# Fitting a nanobody to a charged helix of CutA1

A methionine offers its greasy side chain from a helix crowded with glutamates and an arginine. It marks our site on the target, the CutA1 divalent ion tolerance protein from Desulfovibrionaceae. The binder is a 123-residue nanobody. None of these designs has been made or tested; structures and binding effects alike are predictions.

Target sequence: MSVTLVYITAGDAQEAREIGAELVMRHLAACVNIFDKMESMYWWEGEIKTASEVVLIAKTSPELVGKLTEAVKNLHSYDCPCVVALESKEGNEEFFKWVHSHTS

Starting nanobody: EVQLLESGGGEVQPGGSLRLSCAASGFPLQFFIMSWYRQAPGKQREWVSTINGEGDTEYAESVKGRFTISRDNAKNTLYLQMSSLRAEDTAVYYCARRVYIRKNGVLYKYLVWGQGTLVTVKP

Predicted complex (target, then binder):
């Protein structure tokens, strides 16, 4: 069995907390980590722009990534939010079991 | 299912105090933007106060200095402490949770409401 980490960005901490809470409440993620102080840097219209954003990392079962992604898209203020799944290879099996038990 | 149940309303004399409670179930209220609204007879529902997930508070000008919004995360309950009450504070008070949802590419903001609790300040 494996666990999928889903990397999500949000425009501010309030949005991140609401999205994270919804994912956990709906059992789409066993837990989320929220990193409040993140600076994004990117090209936009010929210039390098920055923004203050917040990162969420959700831990979920691989089979729920689709439903989790759809939920985030419907809750998010951005039209095209960053939602990127990273599949694990190995780790603490007891933690993996815990994730699956809270996403089933 | 998300539910909000207000209580603590009643009759009070001018200058008096009341504390309203809103028991939330189905979600952990501490992570969401929560508000109080009120509706006086024959009037539109109006915003009173808001508390966000970080605990920052805002108040309508008409209630600043007299009302305090707070929450008890362990009891999953939102409060509105009202003091120096006036006749114009007579209204049904509603607890509300602000929700964003995207439908057909459009972002909507809407409120989930409780059933309300009546506050009557005698003239």
């Amino acid at each position: 069995m494996s666990v999928t980490l889903v990397y999500i960005t949000a425009g501010d901490a309030q949005e991140a907390r609401e999205i994270g809470a919804e994912l956990v409440m709906r059992h789409l993620a066993a837990c989320v980590n929220i990193f409040d102080k993140m600076e994004s840097m990117y090209w936009w219209e010929g210039e390098i722009k920055t923004a203050s954003e917040v990162v969420l990392i959700a831990k979920t079962s691989p089979e729920l990534v689709g439903k989790l992604t759809e939920a985030v898209k419907n809750l998010h203020s951005y039209d095209c939010p960053c939602v990127v799944a990273l599949e694990s290879k190995e780790g603490n099996e007891e933690f993996f079991k815990w994730v699956h038990s809270h996403t089933s | 299912e998300v539910q909000l149940l207000e209580s603590g309303g009643g009759e009070v004399q001018p200058g008096g105090s009341l504390r309203l409670s809103c028991a939330a179930s189905g979600f952990p209220l501490q992570f969401f933007i929560m508000s109080w609204y009120r509706q006086a007879p024959g009037k539109q529902r109006e915003w009173v106060s808001t508390i966000n997930g970080e605990g920052d508070t805002e108040y309508a000008e008409s209630v600043k200095g007299r009302f305090t919004i707070s929450r008890d995360n362990a009891k999953n309950t939102l409060y509105l402490q009202m003091s120096s009450l006036r006749a114009e504070d007579t209204a049904v008070y509603y607890c509300a949770r602000r929700v964003y949802i995207r439908k057909n590419g459009v972002l909507y903001k809407y409120l989930v409401w409780g059933q309300g609790t009546l506050v009557t300040v005698k003239p």

Numbering runs sequentially along each chain, without an antibody scheme. Each round mutates the current lead, the best design so far. Target residues are labelled as such; all others belong to the nanobody, whose binding loops are CDR1, CDR2 and CDR3.

## Round 1: R102A

Is R102A predicted to strengthen or weaken binding? It is predicted to weaken it.

R102 in CDR3 forms a salt bridge with target D79 and hydrogen-bonds to the backbone of target H76, S77 and Y78. Alanine's methyl group can do neither, which probably explains why the variant has no reliable pose.

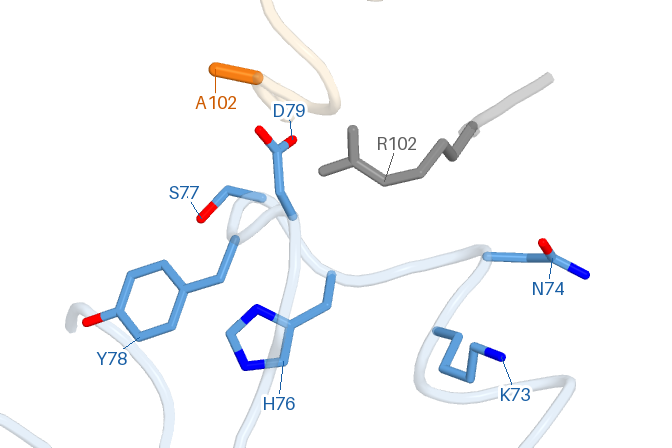
R102A on the earlier pose, with the old side chain gray, the new one orange and target residues, including H76 to D79, blue. The close-ups each come from a single predicted structure, whose polar contacts are dashed; a bond that most other predictions lack is treated as absent in the text.

## Round 2: Y100F

Would the Y100F variant outcompete the current lead? Plausibly not; the predictions are evenly matched.

Y100 in CDR3 only grazes target E18, N74 and L75, and phenylalanine still grazes target E18 and L75. The hydroxyl seems to contribute little. The lead stays.

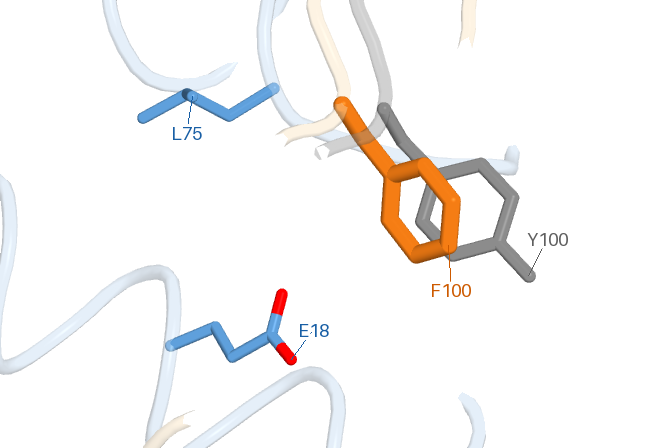
Y100F beside target E18 and L75.

## Round 3: F31G

Does F31G make a better binder? No, it is predicted to make a worse one.

F31 in CDR1 rests against target R17 and A21, with a backbone hydrogen bond to target Q14. Glycine leaves the pose uncertain, presumably because it removes the ring's packing and loosens the loop.

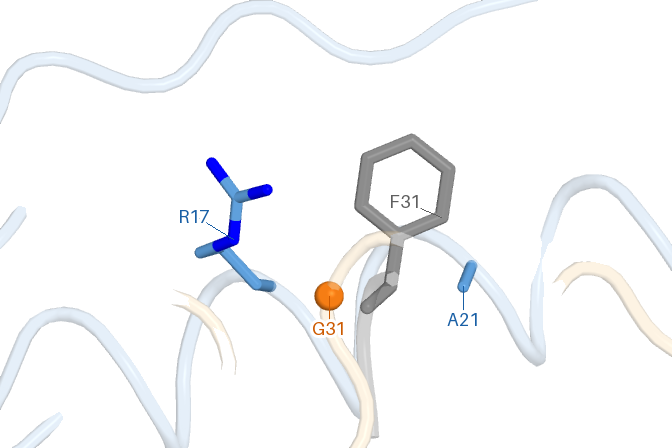
F31G on the earlier pose, with target R17 and A21.

## Round 4: E54D and Y100R

Do E54D and Y100R raise predicted binding? They do, by a large margin.

E54 in CDR2 sits near the like charge of target D36, whereas the shorter D54 forms a salt bridge with target R17. R100 replaces a scarcely engaged tyrosine and pairs with target E15 and E18. Better charge matching is the likely cause, though neither mutation can be credited alone. Both are carried forward.

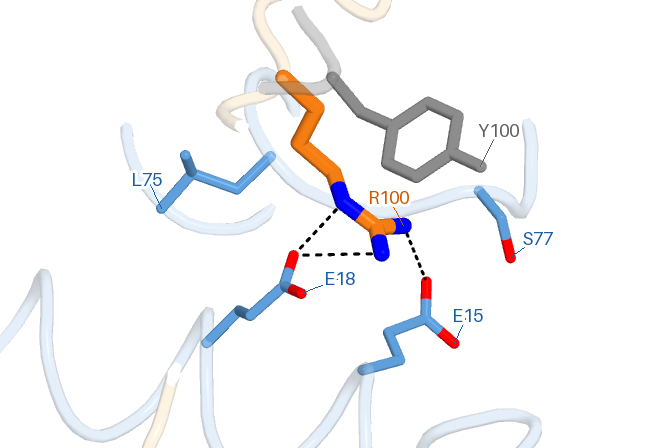
Y100R among target E15, E18, L75 and S77.

## Round 5: G53K, D54T and L107Q

After G53K, D54T and L107Q, does the nanobody attach better? No, it is expected to attach far less well.

In the lead, G53 makes a backbone hydrogen bond to target Q14, D54 pairs with target R17, and L107 in CDR3 leans on target S77. The variant cannot be placed reliably. Crowding by lysine, the lost charge or poorer packing could each contribute.

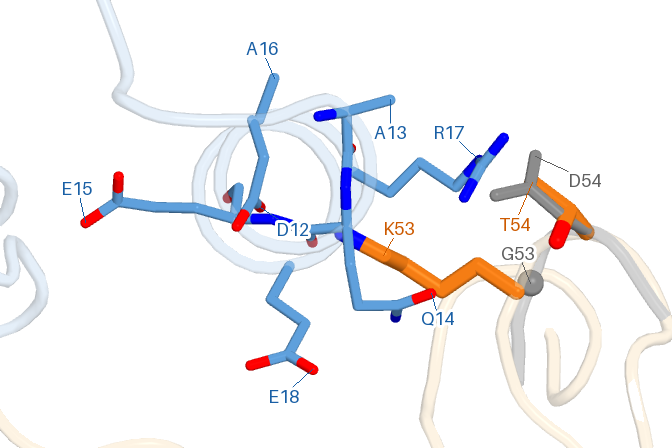
G53K and D54T on the earlier pose, with target D12 to E18.

## Round 6: G26L, F32Y and R100W

Do G26L, F32Y and R100W strengthen or weaken binding? They are predicted to weaken it.

Position 26 only brushes target M25 either way. F32 in CDR1 lies against target E18, A21, E22 and M25; tyrosine keeps the first two and hydrogen-bonds to target E22, but loses the methionine. W100 merely skims target E18 and L75, so losing arginine's salt bridges may matter too.

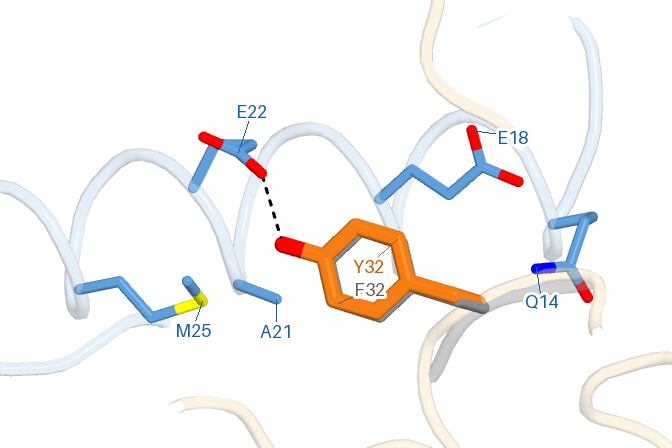
F32Y with target E18, A21, E22 and M25.

## Round 7: F32I

Would the F32I variant outcompete the current lead? No, it is predicted to lose heavily.

Isoleucine is hydrophobic too, yet no convincing pose remains. The target patch of E18, A21, E22 and M25 appears to need the reach and flat face of the ring.

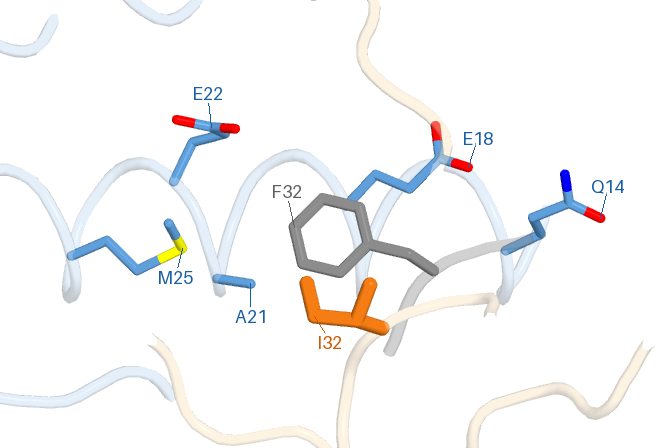
F32I with target E18, A21, E22 and M25.

## Round 8: F31E and L107K

Do F31E and L107K make a better binder? No, the prediction is a far worse one.

Charges replace hydrophobic side chains that rest on target R17 and A21 and on target S77, respectively. Glutamate might look like a partner for that arginine, but no dependable pose emerges. Lost packing is a plausible reason.

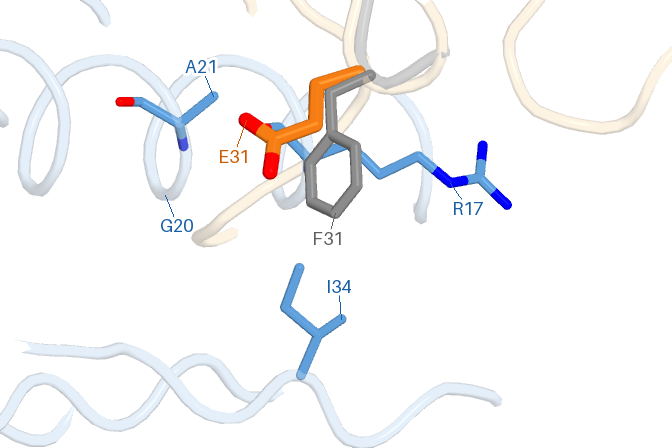
F31E on the earlier pose, with target R17, G20, A21 and I34.

## Round 9: F32V and I101V

Do F32V and I101V raise predicted binding? They don't; they lower it.

V32 only grazes the target helix that phenylalanine covers, and V101 in CDR3 scarcely reaches target N74, where isoleucine packs. F31 gains contact with target I34, apparently too little to compensate.

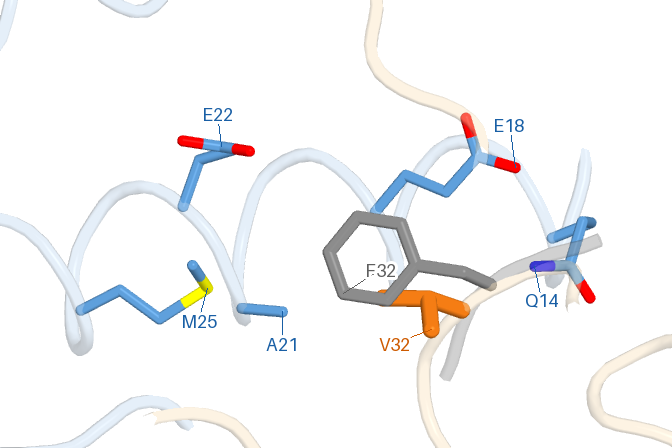
F32V with target Q14, E18, A21, E22 and M25.

## Round 10: F31R

After F31R, does the nanobody attach better? No, its modelled attachment is much weaker.

The ring lying against target R17 and A21 gives way to a positive charge, and the pose becomes uncertain. Lost aromatic packing may be compounded by repulsion from target R17.

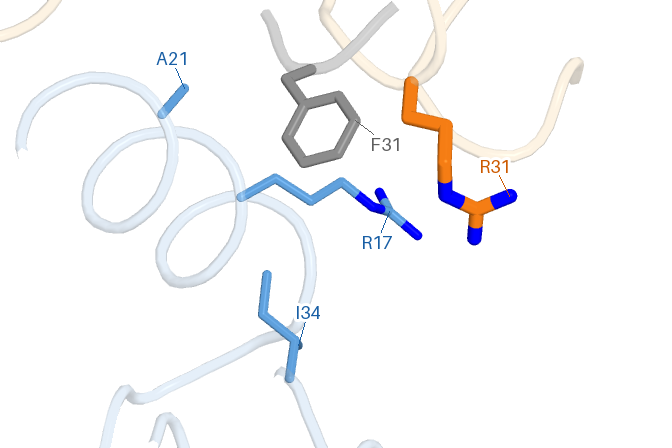
F31R beside target R17, A21 and I34.

## Round 11: I33Y, D54Y and R100I

Do I33Y, D54Y and R100I strengthen or weaken binding? Neither; predicted binding stays about the same.

Y33 trades packing on target Q14 for a backbone hydrogen bond to target E18. Y54 gives up a salt bridge but lies against target A13 and R17, hydrogen-bonding to the alanine's backbone. I100 loses the bridges to target E15 and E18. Gains and losses may cancel, and the lead stays.

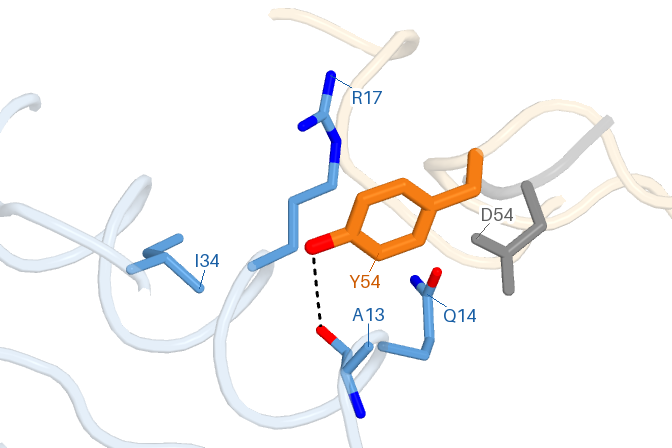
D54Y with target A13, Q14, R17 and I34.

## Round 12: R97S and L107Y

Would a variant with R97S and L107Y outcompete the current lead? No, it would be expected to lose.

Y107 extends leucine's contact with target S77 to target H76, but serine abandons R97's salt bridge with target E22. That loss may outweigh the added packing, though neither mutation is tried alone.

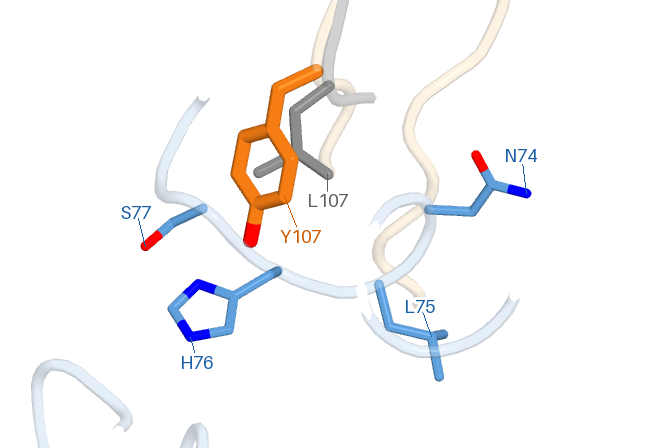
L107Y beside target N74 to S77.

## Round 13: F32Y, I101Y and R102L

Do F32Y, I101Y and R102L make a better binder? No, they are predicted to make a much worse one.

No trustworthy pose remains. Leucine cannot reproduce R102's side-chain hydrogen bonds or its bridge to target D79, a likely cost. The tyrosines may also disturb packing on the target helix and target N74.

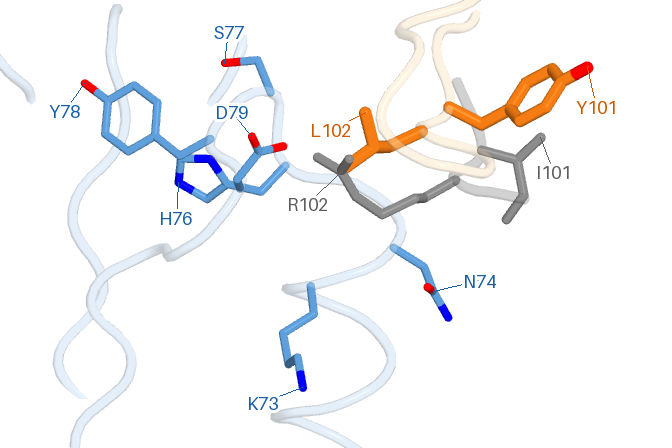
R102L and I101Y with target K73, N74 and H76 to D79.

## Round 14: F31Y and R98Y

Do F31Y and R98Y raise binding? They don't; predicted binding is flat.

Y31 preserves the contacts with target Q14, R17 and A21, suggesting that either ring fits. Y98 loses the salt bridge to target E18, as does R100, and some packing shifts elsewhere. The contacts don't explain why this costs so little. Neither mutation is kept.

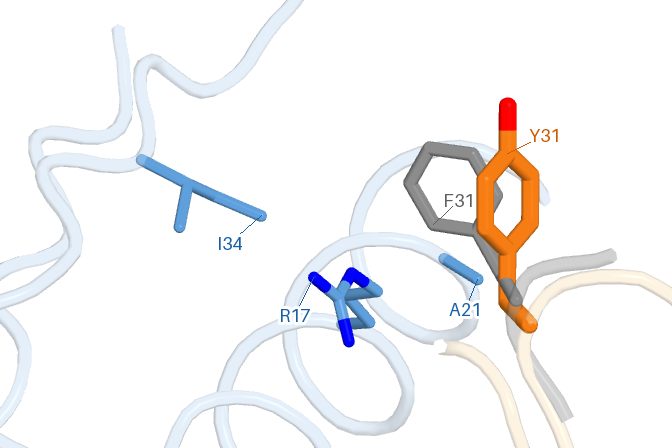
F31Y beside target R17, A21 and I34.

## Round 15: D54Y

After D54Y alone, does the nanobody attach better? Yes, it is predicted to.

Tyrosine replaces the salt bridge to target R17 with packing against target A13 and R17, plus a hydrogen bond to the alanine's backbone. R100 gains packing on target E15 and S77, while it and R98 lose their bridges to target E18. In this setting, the new contacts seem to outweigh the lost ones. This variant becomes the current lead.

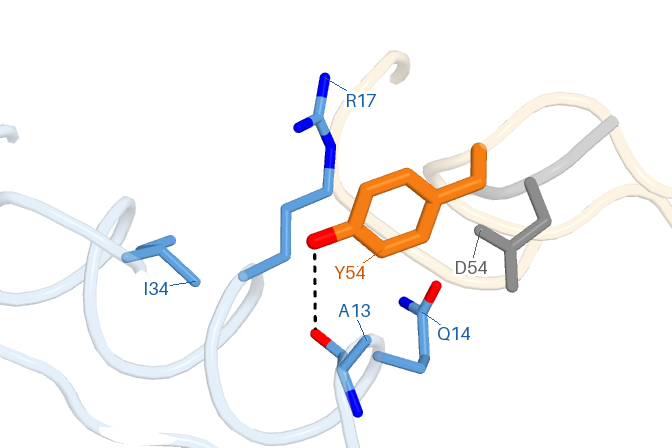
D54Y among target A13, Q14, R17 and I34.

## Round 16: F31R, R100Y and R102N

Do F31R, R100Y and R102N strengthen or weaken binding? They are predicted to weaken it greatly.

The variant has no credible pose. F31R, already costly alone, removes the ring beside target R17 and A21. The other mutations remove the charges paired with target E15 and D79, which may add to the damage.

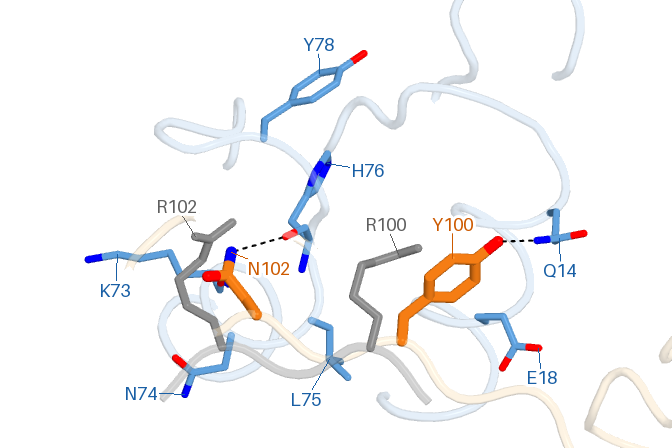
R102N and R100Y with target E18, N74, L75, H76 and Y78.

## Round 17: N52D, Y54D and I101S

Would a variant with N52D, Y54D and I101S outcompete the current lead? Yes, the prediction suggests it would.

D52, like asparagine, only brushes target Q14. D54 exchanges tyrosine's contacts for the bridge to target R17, and S101 largely releases target N74. Elsewhere, F27 gains target M25, F31 gains target I34 and R100 regains its bridge to target E18, while some other packing disappears. The contacts single out no cause, and since tyrosine beats aspartate in round 15, the reversal cannot simply take the credit. All three mutations are kept.

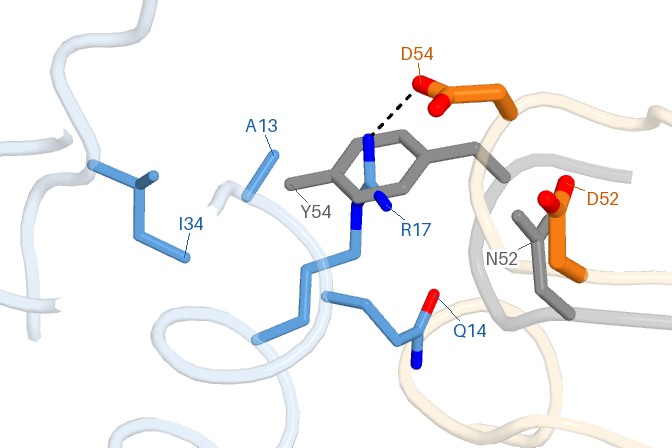
Y54D and N52D with target A13, Q14, R17 and I34.

## What this target wants

The best design comes from round 17 and differs from the start by N52D, E54D, Y100R and I101S. Its predicted binding is far better than the start's, with moderate confidence in the modelled interface.

Final nanobody: EVQLLESGGGEVQPGGSLRLSCAASGFPLQFFIMSWYRQAPGKQREWVSTIDGDGDTEYAESVKGRFTISRDNAKNTLYLQMSSLRAEDTAVYYCARRVRSRKNGVLYKYLVWGQGTLVTVKP

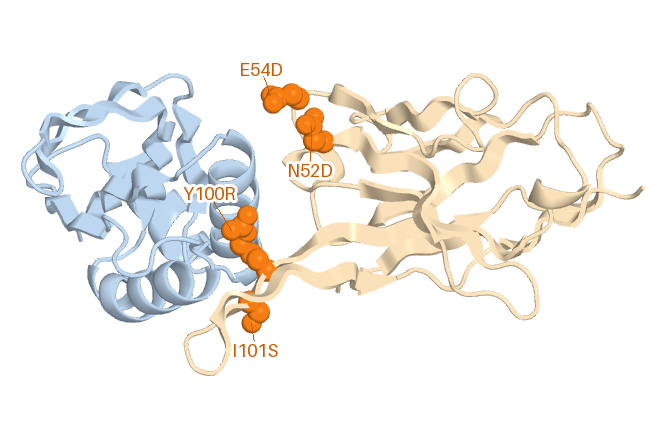
The final complex, with the target pale blue, the binder pale orange and side chains that differ from the start as orange spheres.

The predictions favor two aromatic rings against the target helix: F31 on target R17, A21 and I34, and F32 on target E18, A21 and M25. Tyrosine appears tolerable at 31, while glycine and charged residues fare poorly. At 32, every variant lacking phenylalanine falls behind, although only isoleucine is tried alone.

Around those rings, the predictions favor complementary charges. The clearest case is R102, which bonds to the target's backbone and to target D79. R97 facing target E22 and R100 facing target E15 and E18 also look useful, on evidence from combined mutations, while R98 seems more dispensable. Position 54 can meet target R17 with either aspartate's charge or tyrosine's ring. Above all, the favored designs avoid giving up the rings at 31 and 32 or the arginine at 102.